Researcher: The leucine at the very end of the target chain is surrounded by side chains from our 84-residue minibinder. The target sequence comes from a GspE/PulE family protein of Gammaproteobacteria.

Target: GSGKSTTLYAILSALNTPGRNILTVEDPVEYELDGIGQTQVNTRVDMSFARGLRAILRQDPDVVMVGEIRDTETAQIAVQASLTGHLVLSTL

Starting binder: QSLFEFVKNLLKSHYKIVNKEAESEEEKKIVKKTKKVNEKLFKKYEKKLEEGEEAEAILFFHKPKNDIDIDKILAIAEKDLESQ

Predicted starting complex, target first:
Amino acid sequence: GSGKSTTLYAILSALNTPGRNILTVEDPVEYELDGIGQTQVNTRVDMSFARGLRAILRQDPDVVMVGEIRDTETAQIAVQASLTGHLVLSTL
Amino acid sequence: QSLFEFVKNLLKSHYKIVNKEAESEEEKKIVKKTKKVNEKLFKKYEKKLEEGEEAEAILFFHKPKNDIDIDKILAIAEKDLESQ
Repeated sequence: GSGKSTTLYAILSALNTPGRNILTVEDPVEYELDGIGQTQVNTRVDMSFARGLRAILRQDPDVVMVGEIRDTETAQIAVQASLTGHLVLSTL
Repeated sequence: QSLFEFVKNLLKSHYKIVNKEAESEEEKKIVKKTKKVNEKLFKKYEKKLEEGEEAEAILFFHKPKNDIDIDKILAIAEKDLESQ
């Protein structure tokens, strides 16, 4: 599924305006997006999707992108974040 | 329960909550619009899985706020449906 990252990046670019805080967790980061805080999954240092998502939510972002949902923990965190006012984008 | 079924039920629960919590008519319109697009995306994914195909779906989890141009975002996501 390589086409979905292209669509997600298009959506992020459309949202990427000054004053909007956009943070991501990805595996891997495909390419850098100016003004977006992108975090890459790295299991060697326990940077999982769930852990990364929790960490970036502490920064009070406006928009969060999770590259894909691979487990129920990540899905639950994504929904909780959306209920507190974040826009959450992901894939399944 | 599979991850697919878990997420399917999670989306249903999510949209029930955000619809109930919507405070204005504009927020209710945003919830309805977003839900409709998410359901289309998820339904296409579900159909491909039933046919034994590999599939991916874009997901939105969103409590509406008026400061985001949701129409633009949903249009991009809907264009993805047409490209599959």

How do they fit together?

Modeller: All structures and binding effects here are predicted by computation, not measured experimentally. That leucine, target L92, meets the binder's first two helices and its strand, which pairs with target V88, S90 and L92. Binder helix 1 also covers the target helix spanning T72 to L83, while helix 3 lies along target K4 to L15. Each mutant is compared with the reference, the best design so far.

Researcher: Does L3K+L10V+Y45I raise, lower or preserve binding?

Modeller: It lowers predicted binding. In helix 1, K3 forms a salt bridge with target E68 but gives up leucine's packing against target I69 through T72, and the shorter V10 no longer reaches target V79. I45 in helix 2 still touches target L92. Lost packing is a plausible cause, though no mutation is isolated.

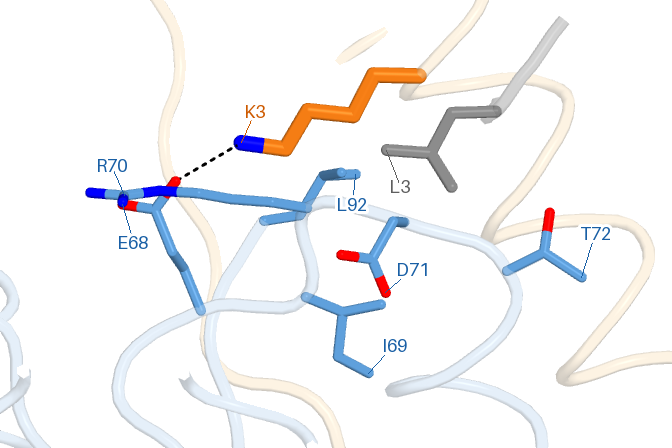
L3K near target E68, I69, T72 and L92, with the old side chain gray, the new one orange and target residues blue. Here and below, any dashes link polar atoms that lie close in one sampled model; the description keeps to bonds found in a majority of the models.

Researcher: Compared with the reference, does I17W+D80K have improved binding?

Modeller: No, predicted binding is on a par. W17 in helix 1 rests on target L83, as isoleucine does. In helix 3, K80 loses the salt bridge to target K4 and the hydrogen bond to target T7. The contacts do not explain why this charge reversal is tolerated.

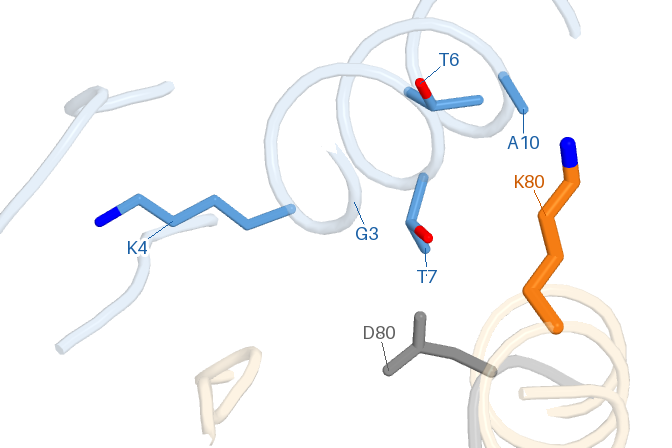
D80K beside target K4, T7 and A10.

Researcher: Is F6R+L10R+E56W neutral for binding?

Modeller: No, it is predicted to be highly detrimental. Both helix 1 positions lose target A75, and R10 brings a charge against the target's nonpolar V79, probably a poor match. Loop residue 56 moves from target K4 to T7 and T91, while neighbouring binder A57 loses its backbone hydrogen bond with target L92.

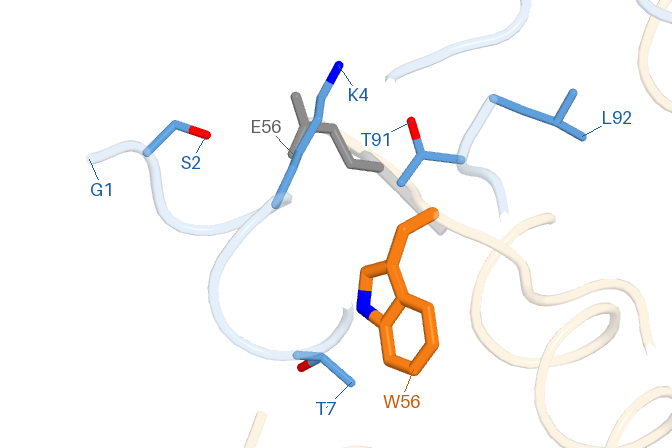
E56W among target K4, T7, T91 and L92.

Researcher: How would F6I+Y45R+K63N change engagement with the target?

Modeller: It strengthens modelled engagement and becomes the reference. R45 adds a hydrogen bond to the backbone of target L92. Loop residue N63 replaces lysine's packing on target L83 with a hydrogen bond to its backbone, and the binder backbone at F61 and H62 now bonds to target S82. These bonds may outweigh I6 losing target A75 and Q76.

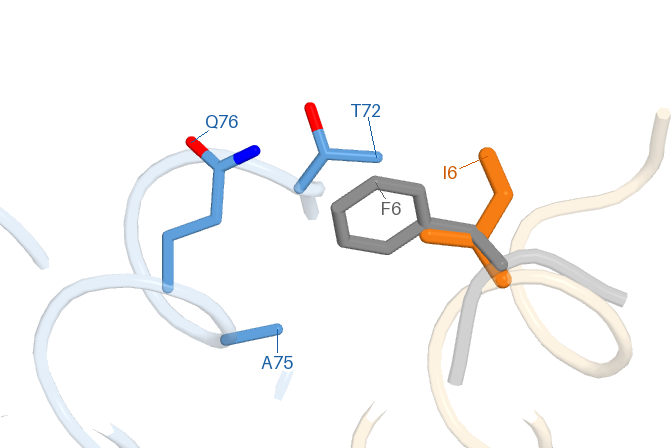
F6I facing target T72, A75 and Q76.

Researcher: Is R45F+N66Q an improvement over that reference?

Modeller: No, it is a predicted step backward. F45 still lies against target L92, but its ring cannot supply arginine's hydrogen bond. Loop residue 66 extends its bonding from the backbone of target G85 to that of D62 and L87 too, so extra hydrogen bonds do not guarantee a gain.

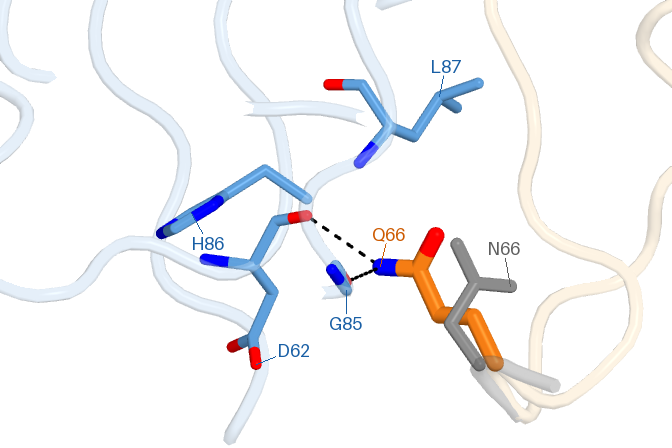
N66Q near target D62, G85 and L87.

Researcher: Does A57L+N66L+Q84E make the binder stick better?

Modeller: No, computed binding is worse. On the strand, L57 keeps its backbone pairing and adds packing on target L92, but binder F60 loses target I11 and L89. L66 trades its bond to target G85 for contact with L87, and the binder's terminal E84 only grazes target K4, where glutamine makes a hydrogen bond. Any of these losses could contribute.

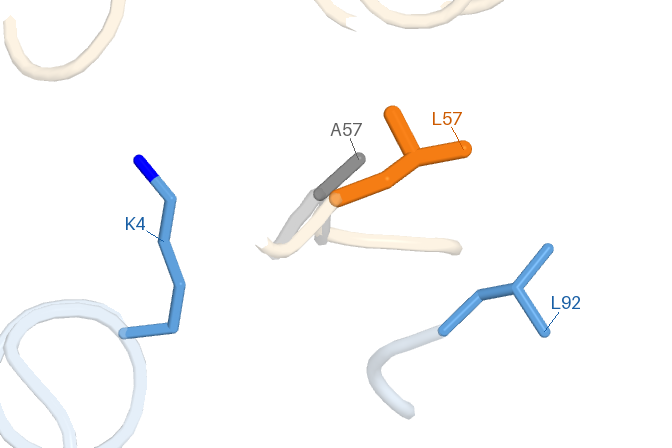
A57L with target K4 and L92.

Researcher: Does I6Y+E56T raise, lower or preserve binding?

Modeller: It raises predicted binding, and both mutations carry forward. Y6 keeps target T72 and reaches Q76, adding packing and a hydrogen bond. T56 gives up a bond to target G1, bonds to target K4 through its own backbone, and removes a negative charge near target E68. Either mutation could be responsible.

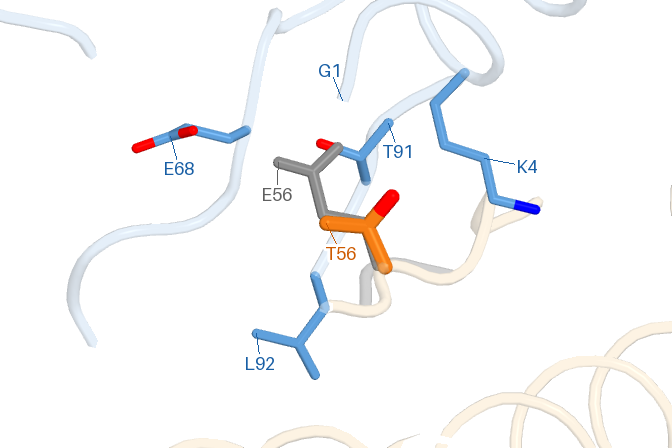
E56T among target G1, K4, E68 and L92.

Researcher: Against the new reference, does F4V+N66F have improved binding?

Modeller: No, predicted binding declines. V4 in helix 1 still meets target L92, with a smaller side chain. F66 exchanges the bond to target G85 for packing on target D62, V63 and L87, while binder F61 loses its contact with target A78 and its bond to S82. This mutant cannot separate the two mutations.

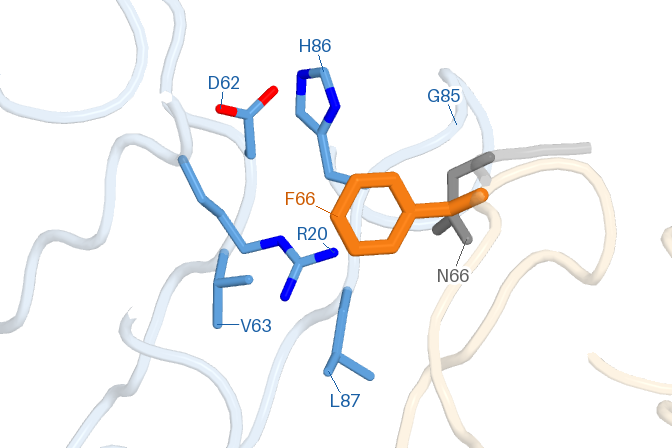
N66F near target D62, V63, G85 and L87.

Researcher: Is A57T+I68L a neutral change?

Modeller: Yes, neutral in the predictions. T57 retains the pairing with target L92, which uses only backbone atoms. Loop residue L68, similar to isoleucine in size and character, keeps target L87 and also touches R20. The reference stays.

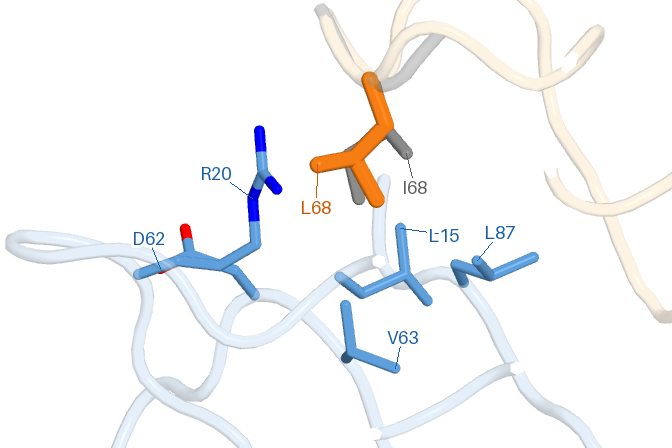
I68L beside target R20 and L87.

Researcher: How would L41Y change engagement?

Modeller: It is predicted to strengthen engagement, and becomes the reference. Leucine at this helix 2 position has no lasting target contact, and tyrosine only brushes target K4. Binder T56 shifts from target L92 to T91. The gain belongs to this single mutation, but the contacts offer little explanation.

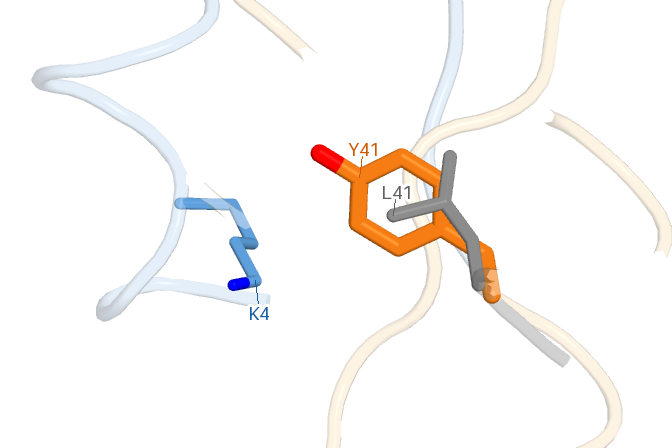
L41Y with target K4.

Researcher: Is K72R an improvement over the reference?

Modeller: No, its computed binding is on par. Both long, positive side chains lie against target A14 from helix 3, so the interface is essentially unchanged.

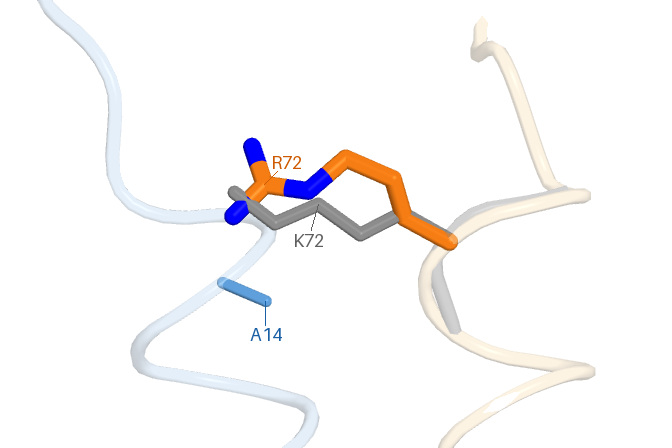
K72R beside target A14.

Researcher: Does Y6F+T56E+F60V make the binder stick better?

Modeller: No, predicted binding stays roughly where it is. F6 keeps the ring against target T72 and Q76 without the hydrogen bond. E56 leaves target K4 and T91, bonds to target S2 and brings negative charge back near E68. On the strand, the smaller V60 holds target L89 but loses I11.

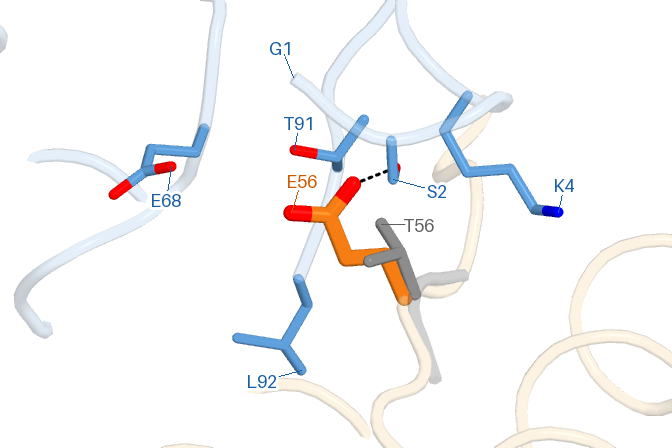
T56E near target S2, K4, E68 and T91.

Researcher: Does Y6F+T56E+N66F raise, lower or preserve binding?

Modeller: It preserves modelled binding. F6 again lacks the bond to target Q76, and E56 sits near target E68. F66 adds target T84 to its G85 contact, while the binder's backbone bonds to target S82 disappear. Tolerance of F66 here casts suspicion on F4V in the earlier pair, although the background and the ring's contacts differ.

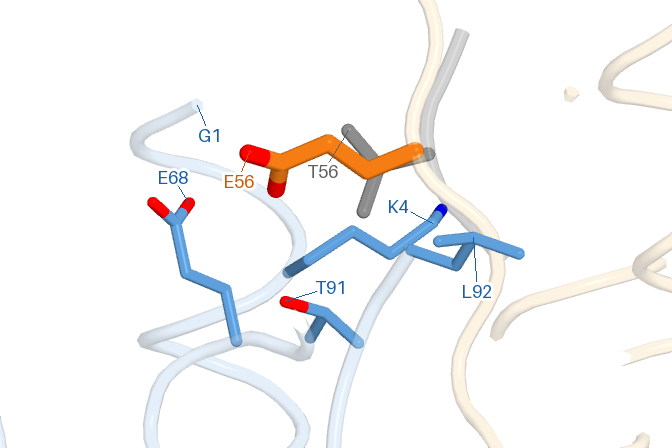
T56E with target K4, E68 and T91.

Researcher: Is Y6F+T56E alone neutral?

Modeller: Yes, it is predicted to be neutral. F6 keeps its packing, and E56 touches target K4 despite the nearby target E68. This suggests that F60V and N66F each matter little in this background. It also hints that the I6Y+E56T gain owes more to restoring a ring than to the hydroxyl or charge removal.

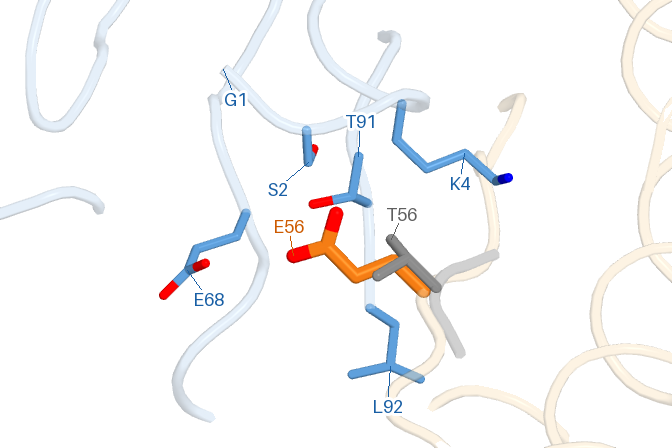
T56E among target G1, S2, K4 and E68.

Researcher: How would F4Y+R45Y+T56E change engagement?

Modeller: It leaves predicted engagement about unchanged. Y4 keeps a ring on target L92, and E56 retains target K4. Y45 loses both arginine's bond and its packing at target L92, so these appear dispensable here. Binder L49 now touches that leucine and may compensate.

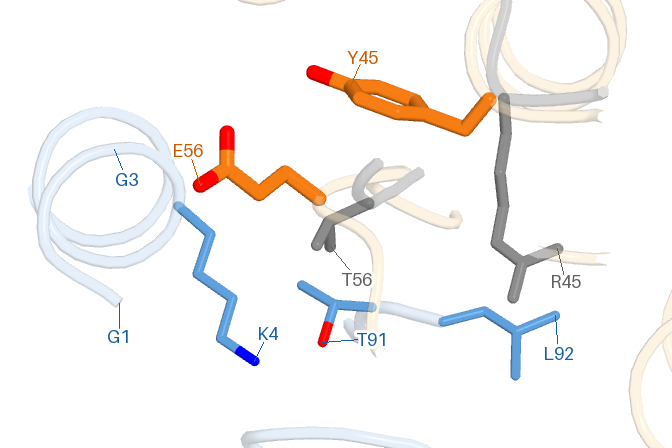
T56E and R45Y near target K4, T91 and L92.

Researcher: Is A57V+I73W+D80Y an improvement?

Modeller: No, it is a step backward in predicted binding. V57 keeps the strand pairing. In helix 3, W73 reaches beyond target I11 and L15 to L87 and L89, while binder F60 loses target I11, possibly through crowding. Y80 replaces the polar bonds to target K4 and T7 with packing. The D80K mutant loses those bonds without a decline, so added bulk seems the likelier cause.

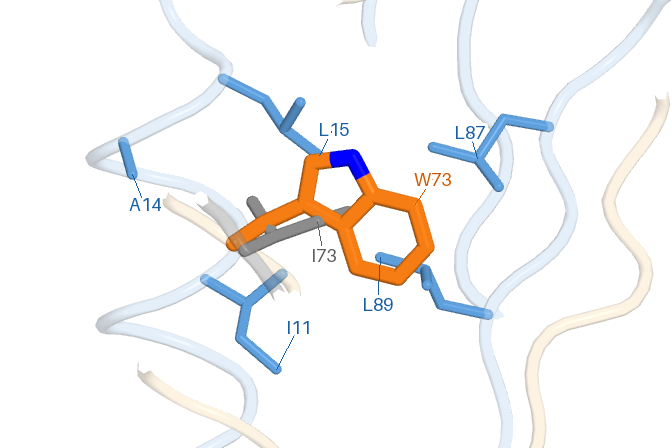
I73W among target I11, L15, L87 and L89.

Researcher: Which design is best overall?

Modeller: The one carrying F6Y+L41Y+Y45R+E56T+K63N. Its predicted binding is far better than that of the starting binder, and its interface is modelled with confidence.

Final binder: QSLFEYVKNLLKSHYKIVNKEAESEEEKKIVKKTKKVNEKYFKKREKKLEEGEEATAILFFHNPKNDIDIDKILAIAEKDLESQ

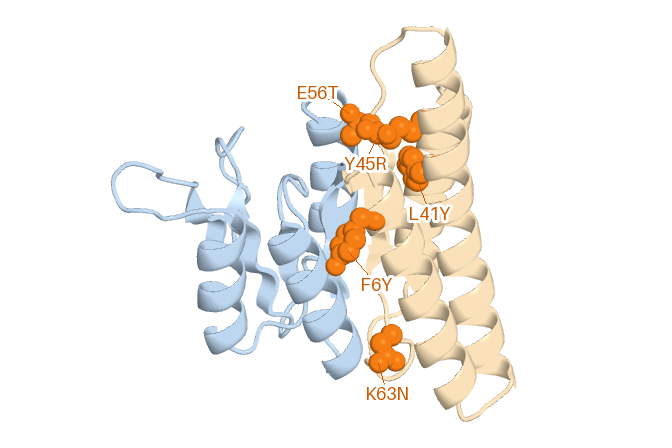
The final complex, with the target pale blue, the binder pale orange and side chains that differ from the start as orange spheres.

Researcher: What does this target want from a binder?

Modeller: The predictions favor a paired strand flanked by nonpolar packing. Binder A57, L59 and F61 make the backbone bonds to target L92, S90 and V88. On one side, binder L3 and L10 cover the target from I69 to V79, with phenylalanine or tyrosine at position 6 and H14 bonding to target S82. On the other, binder I58, F60, I73 and I76 cover the helix around target T7 and I11.

Around target L92, they favor a ring at binder position 4 and arginine at 45, though tyrosine at 45 is tolerated in combination. They also favor binder Y41, for unclear reasons, and N63, which bonds to the backbone of target S82 and L83 but is never changed alone. Binder position 56 accepts threonine or glutamate, and 72 accepts lysine or arginine.

The warnings all come from combined mutations. The predictions favor keeping charges off binder positions 3, 6 and 10, avoiding smaller side chains at 4 and 10, and avoiding much extra bulk at 56, 57, 73 and 80.